Designing a minibinder for a Chitinophaga DUF4476 domain-containing protein

Target: MKKVVSIVPMLLLACTLSFAQDAKGLSFYGHYVTAQSMIKSAMKYSDPEKIALFLNEANRATMNAKAMFNTVKKKLTTKEANDMDLALDFLLNWSNKEYFEDQDVMKAVLWFNLNDTKQQKTIAKLLK

Starting binder: SERERRRAFIRAAAAMVFGASELREDDEREVRAAITELLLWVLEELGGEVTPEAERRLEELERLYRRARRRAAQ

The predicted pose of the binder on its target:
Amino acid sequence: MKKVVSIVPMLLLACTLSFAQDAKGLSFYGHYVTAQSMIKSAMKYSDPEKIALFLNEANRATMNAKAMFNTVKKKLTTKEANDMDLALDFLLNWSNKEYFEDQDVMKAVLWFNLNDTKQQKTIAKLLK
Amino acid sequence: SERERRRAFIRAAAAMVFGASELREDDEREVRAAITELLLWVLEELGGEVTPEAERRLEELERLYRRARRRAAQ
């Protein structure tokens, strides 16, 4: 019950609240988290149809995140923006299930593992 | 097949990478370090080949990760 409470406020914020000012950072965050969540969900299933449904949703969320990121990118340093663009490209390519079987995908997973904490800090800057 | 083993290996590692941000800070640091060590070893020492030893080390890492997830849920 307690852990569900933290998830519910995030989803309600994405669905029901529209900030009177610039809500673009929150929108980017929502799409980014959705993309990660859908990829993670796809990995829980062996049924090809369910895997494809979640990866399709991850693809859509990633495309929306990329579009929204272009509107908030100027708040970041060049390096922060470039690193986030790489992470988004990685998520987009990952939503294509063929990437799971490639040595280059393993290098991408390593890169994201090393940089994900930094990406979370970048997102925090965009939410201010 | 070897392709299926490599796909399963990458999928499991990625699931932990995406889930690690939900862990307690100290556990996240430990899990991410273990993922880094495993993937670097496979890439640099095994040329990207997923051997039975790589699979055994992944299973050990997955046990570490599952314990960390249980702690985060408390």

All structures and changes in binding described here are predicted by computation, not measured.

1. Q: Binder Glu25, in helix 2, has no steady target contact. With Glu25Asp, how would the binder fare against the working design (the best so far, here the starting binder)? A: Likely on par, so the swap is not kept. Asp25 also makes no lasting contact, and shortening an acid away from the target seems to matter little.

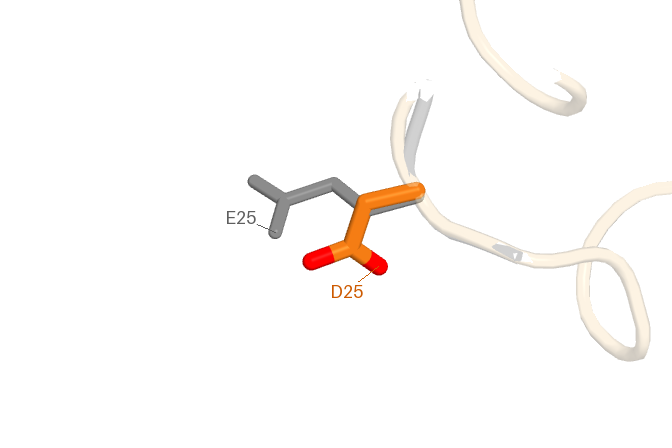
Glu25Asp, with the old binder overlaid on the new pose and no target residue near enough to draw; close-ups show old side chains in gray, new in orange and target residues in blue. Each close-up shows one of several predicted models, with close polar atoms joined by dashes; the text goes by what most predictions agree on, which may be fewer bonds.

2. Q: Binder Arg32, in helix 2, packs against target Asn113 and Asp116, hydrogen-bonding to the first and salt-bridging to the second. How does Arg32Gly look for binding? A: Very poor; predicted binding deteriorates sharply, and the swap is dropped. The binder cannot be placed with confidence. Glycine probably removes a polar anchor and may also loosen the helix.

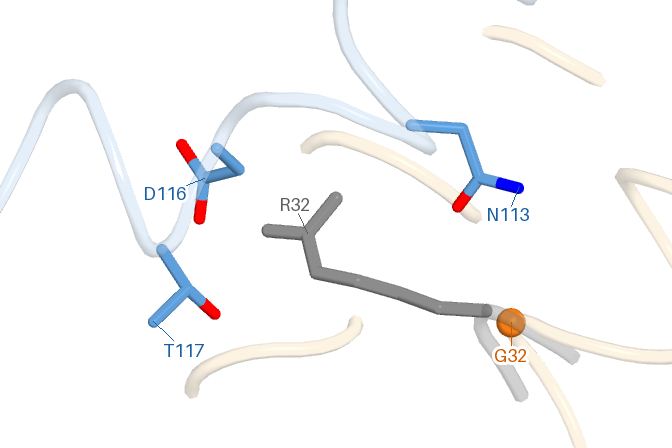
Arg32Gly, with target Asn113, Asp116 and Thr117.

3. Q: Binder Ala15, in helix 1, makes no lasting target contact. After Ala15Leu, does the binder bind more or less avidly? A: More avidly, the prediction says, and this becomes the working design. Leu15 packs against target Lys40, though binder Arg7 loses its salt bridge to target Glu101. Leucine plausibly reaches nonpolar surface that alanine cannot, since much of a lysine side chain is hydrocarbon.

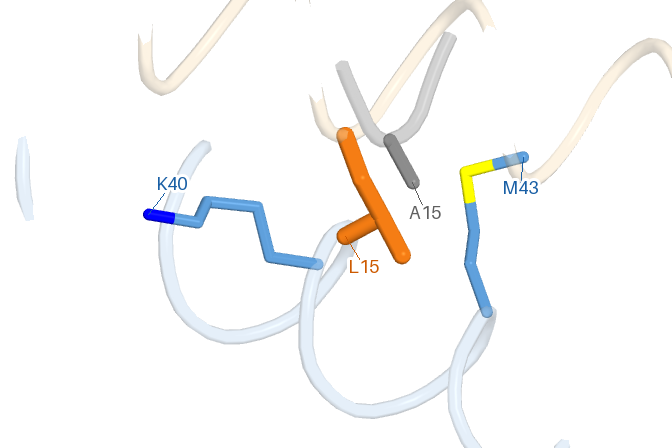
Ala15Leu, with target Lys40 and Met43.

4. Q: Binder Ala20, in helix 1, also lacks a steady contact. Which direction does predicted binding move with Ala20Val? A: Upward, so Val20 joins the working design. It makes no steady contact itself. Binder Phe18 gains target Ile39, while binder Leu15 loses target Lys40 and binder Glu28 loses a hydrogen bond to target Thr117. The binder may sit a little differently, but the contacts do not clearly explain the gain.

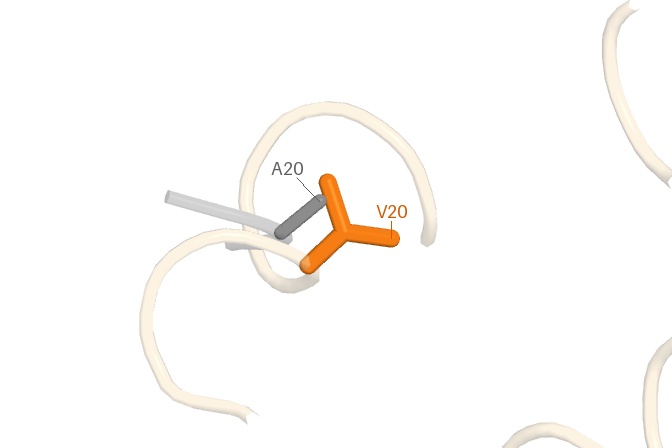
Ala20Val, with no target residue near enough to draw.

5. Q: In helix 1, binder Ile10 now rests on target Phe100, Val105 and Met106, and binder Leu15 on target Met43. Should Ile10Glu + Leu15Ile bind worse than the working design, or at least as well? A: It is predicted to bind far worse and is discarded. Glu10 keeps Val105 and Met106 but lies near the like charge of target Asp104, and Ile15 touches target Lys44. Binder Arg6 gains a salt bridge to Asp104, while binder Arg3 and Ala14 lose target Glu101 and Trp94, respectively. An acid probably suits this nonpolar patch badly, though either swap could contribute.

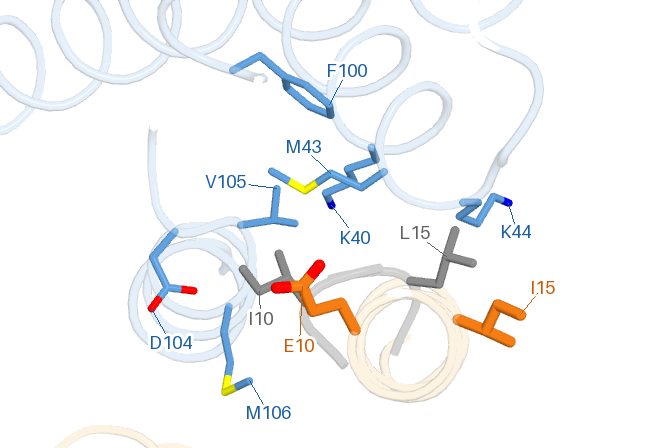
Ile10Glu + Leu15Ile, with target Lys40, Met43, Lys44, Phe100, Asp104, Val105 and Met106.

6. Q: In helix 2, binder Leu40 lies against target Leu110, while binder Glu25 has no steady partner. Would Glu25Asp + Leu40Arg give a stronger or weaker binder? A: Stronger, as modelled, and both swaps enter the working design. Arg40 still packs against Leu110, presumably through its hydrocarbon stem, and Asp25 stays free. Glu25Asp alone was neutral earlier, which hints at Arg40, but that swap is never tested alone and no new contact explains the gain.

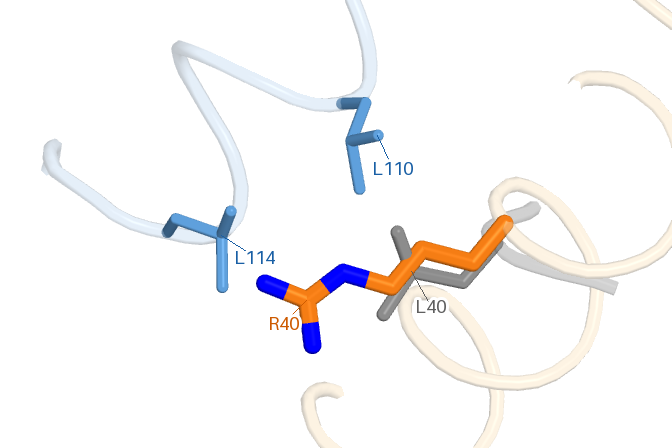
Leu40Arg, with target Leu110 and Leu114.

7. Q: Binder Phe18, in helix 1, sits against target Ile39, Lys40 and Trp94. How would Phe18Tyr fare relative to the working design? A: Likely about the same, so Phe18 stays. Tyr18 keeps all three partners and adds packing and a hydrogen bond with target Gln36. The shared ring seems to do the work; the new bond may only repay the cost of taking the hydroxyl out of water.

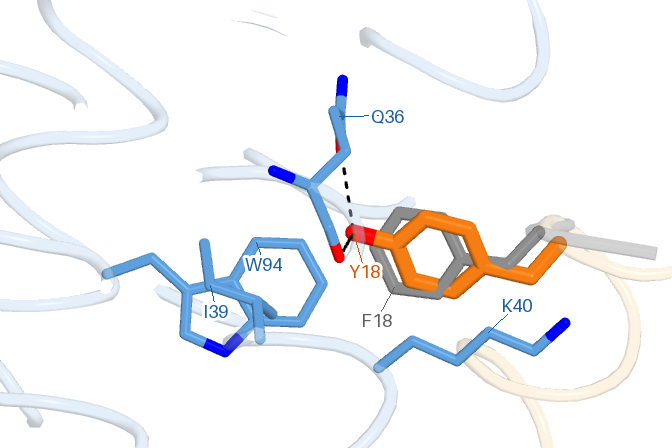
Phe18Tyr, with target Gln36, Ile39, Lys40 and Trp94.

8. Q: At that same Ile39, Lys40 and Trp94 patch on the target, how does the binder swap Phe18Lys look? A: Very poor; computed binding falls steeply, and Phe18 remains. Lys18 finds no steady partner. Binder Arg11 and Ala14 lose target Met43 and Trp94, respectively, although binder Glu28 regains its bond to target Thr117. A flexible, charged chain probably cannot replace a ring on this largely nonpolar surface.

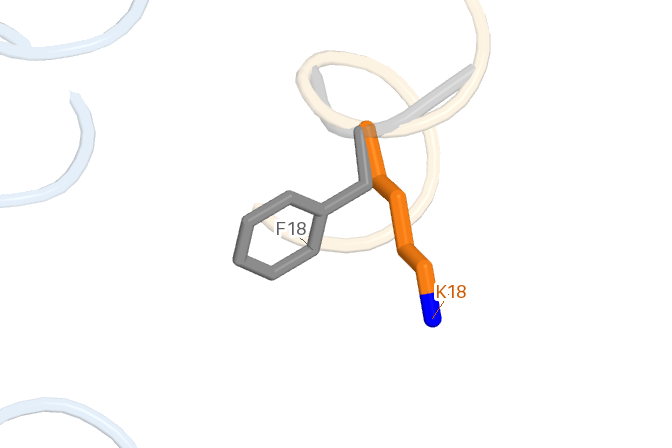
Phe18Lys, with the old binder overlaid on the new pose and no target residue near enough to draw.

9. Q: In helix 1, binder Ala13 grazes target Val109, and binder Leu15 now packs against target Met43 and Lys44. After Ala13Leu + Leu15Ala, is binding more or less avid? A: Much less avid, by prediction, and neither swap is kept. Leu13 still only brushes Val109, while Ala15 loses both partners. Undoing the earlier gain at position 15 is a likely cause, though Leu13 may share the blame.

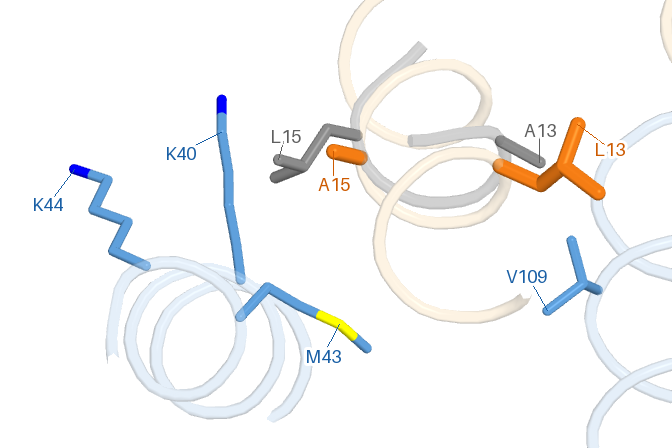
Ala13Leu + Leu15Ala, with target Lys40, Met43, Lys44 and Val109.

10. Q: Binder Ile10 now nestles against target Asp102, Val105 and Met106. Which way does predicted binding move with Ile10Trp? A: Downward, so Ile10 stays. Trp10 touches only Met106, and binder Leu39 loses its own contact with that residue. The broad ring probably fits poorly where a compact branched chain sat.

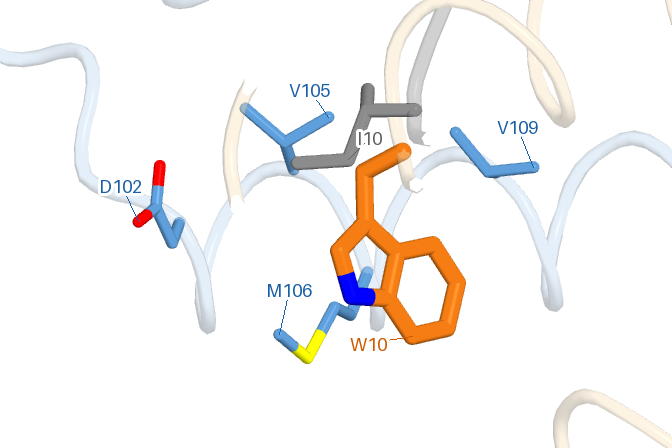
Ile10Trp, with target Asp102, Val105, Met106 and Val109.

11. Q: Binder Leu15 leans on target Met43 and Lys44. Should Leu15Ile alone bind worse than the working design, or at least as well? A: Worse, in the prediction, and it is set aside. Ile15 has no steady contact, and binder Phe18 and Leu43 lose target Ile39 and Gln103, respectively. The two side chains are isomers, so shape probably matters: isoleucine branches closer to the backbone.

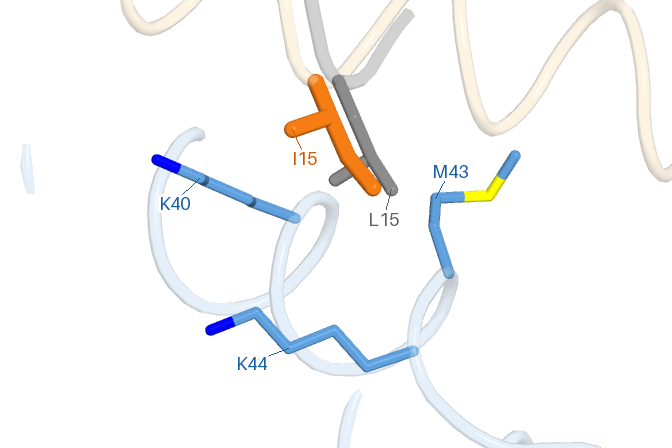
Leu15Ile, with target Lys40, Met43 and Lys44.

12. Q: If Leu15Arg replaced that binder leucine beside target Met43 and Lys44, would you expect a stronger or weaker binder? A: Much weaker, as computed, so Leu15 stays. Arg15 makes no lasting contact, and binder Arg11 loses its hydrogen bond to the Met43 backbone. Nonpolar packing is lost, and target Lys40 and Lys44 may repel the added positive charge.

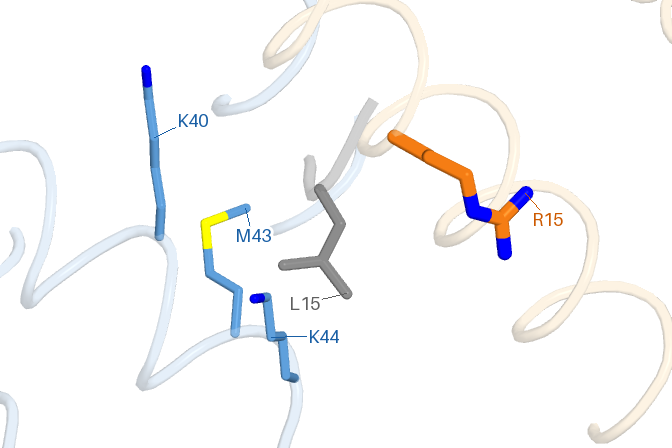
Leu15Arg, with target Lys40, Met43 and Lys44.

13. Q: Binder Phe18 covers target Ile39, Lys40 and Trp94. How would Phe18Leu fare against the working design? A: Likely far worse, and it is not adopted. Leu18 keeps Lys40 and Trp94 but misses Ile39. Since tyrosine is tolerated and leucine and lysine are not, the site appears to need an aromatic ring's reach and flat face.

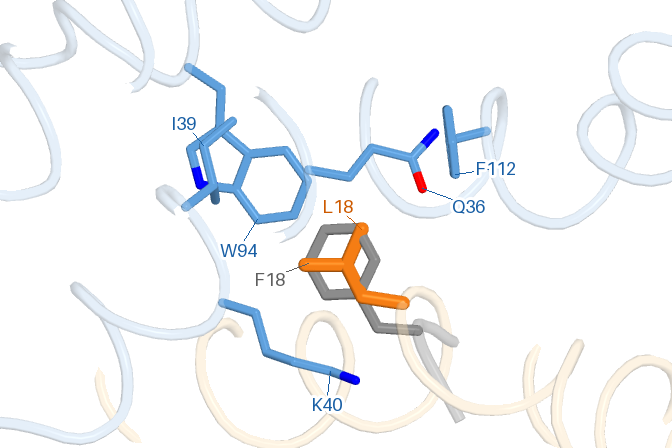
Phe18Leu, with target Gln36, Ile39, Lys40, Trp94 and Phe112.

14. Q: Binder Ile10 contacts target Asp102, Val105 and Met106, while binder Ala73, in helix 3, has no steady partner. How does Ile10Ala + Ala73Arg look for binding? A: Very poor; predicted binding drops sharply, and both swaps are dropped. Ala10 retains only Met106, and Arg73 stays free. Binder Phe18 gains target Phe112, but binder Leu43 loses target Gln103. Lost packing at position 10 is the likelier cause, though the swaps are not separated.

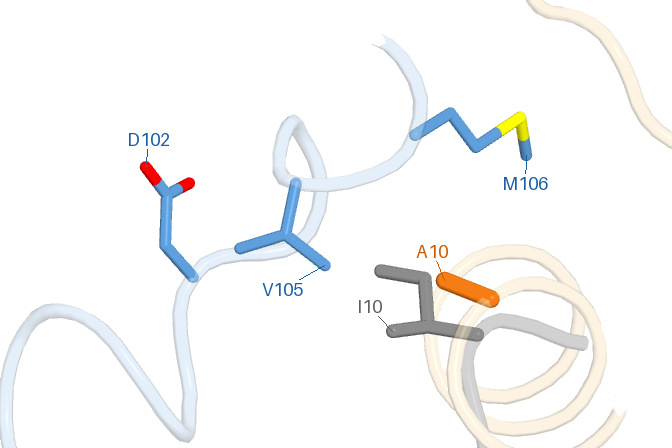
Ile10Ala, with target Asp102, Val105 and Met106.

15. Q: In helix 1, binder Ala14 touches target Trp94, and binder Leu15 touches target Met43 and Lys44. After Ala14Arg + Leu15Phe, is binding more or less avid? A: Less avid, the model suggests, so the working design stands. Arg14 trades Trp94 for target Met43, Lys44 and Val109, hydrogen-bonding to the Met43 backbone, while Phe15 has no steady contact. Despite gains at binder Arg7 and Arg32, binder Arg11 loses Met43 and binder Phe18 loses target Ile39. Arg14 may displace Arg11, but losing Leu15 could also explain the decline.

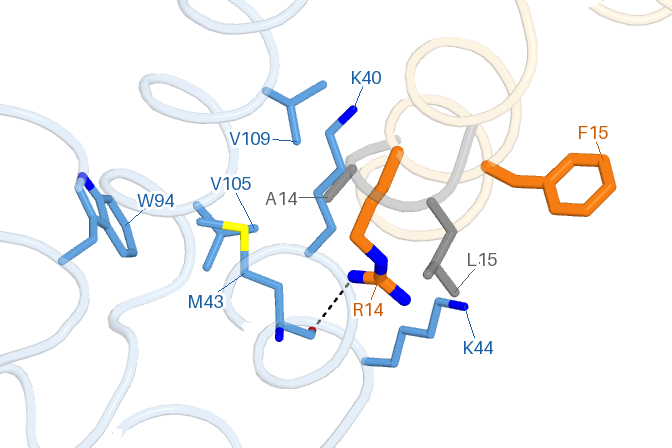
Ala14Arg + Leu15Phe, with target Lys40, Met43, Lys44, Trp94, Val105 and Val109.

16. Q: Binder Ala14 rests on target Trp94. Which direction does predicted binding move with Ala14Phe alone? A: Downward, so Ala14 stays. Phe14 reaches target Ile39, Lys40, Met43, Trp94 and Val109. However, binder Phe18 gives up Ile39 and Lys40 for target Phe112, and binder Leu43 loses target Gln103. The new ring seems to crowd out a well-placed neighbour.

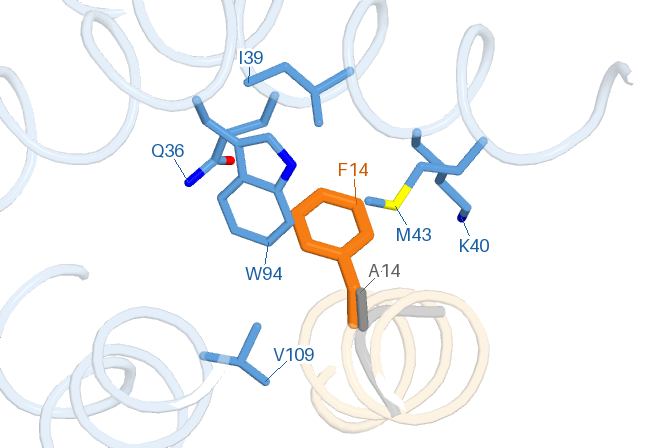
Ala14Phe, with target Gln36, Ile39, Lys40, Met43, Trp94 and Val109.

The best design overall is design 6, carrying Ala15Leu + Ala20Val + Glu25Asp + Leu40Arg. It is predicted to bind far better than the starting binder, with a confidently modelled interface.

Final binder: SERERRRAFIRAAALMVFGVSELRDDDEREVRAAITELLRWVLEELGGEVTPEAERRLEELERLYRRARRRAAQ

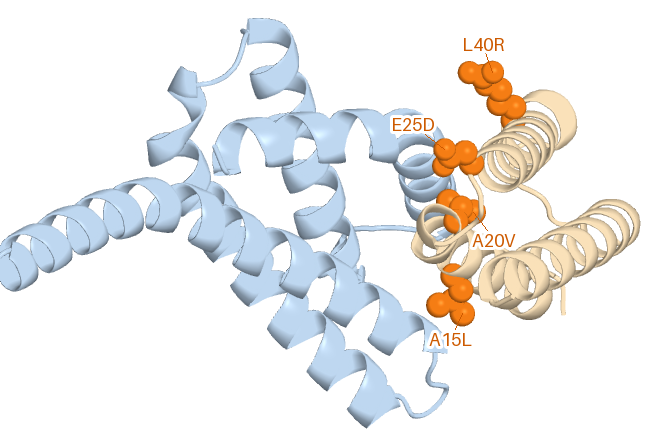
The final complex, with the target in pale blue, the binder in pale orange and side chains changed from the start as orange spheres.

On binder helix 1, the predictions favor closely fitted nonpolar side chains: isoleucine at 10 against target Val105 and Met106, small alanine at 14 against target Trp94, leucine at 15 against target Met43 and Lys44, and phenylalanine or tyrosine at 18 against target Ile39, Lys40 and Trp94. On helix 2, they favor keeping Arg32 at target Asn113 and Asp116. Binder Val20 and the Asp25 and Arg40 pair also help, for less clear reasons. Binder Phe9, Val17, Thr36, Leu39, Val42 and Leu43 cover the target helix running from Gln103 to Leu114, but are never varied.

The predictions argue against glycine at binder position 32, bulk at 10 or 14, isoleucine or arginine at 15, and leucine or lysine at 18. Glutamate or alanine at 10 also looks unfavorable, though each is tried only alongside another swap. Added contacts are worth little if they displace a neighbour that already fits.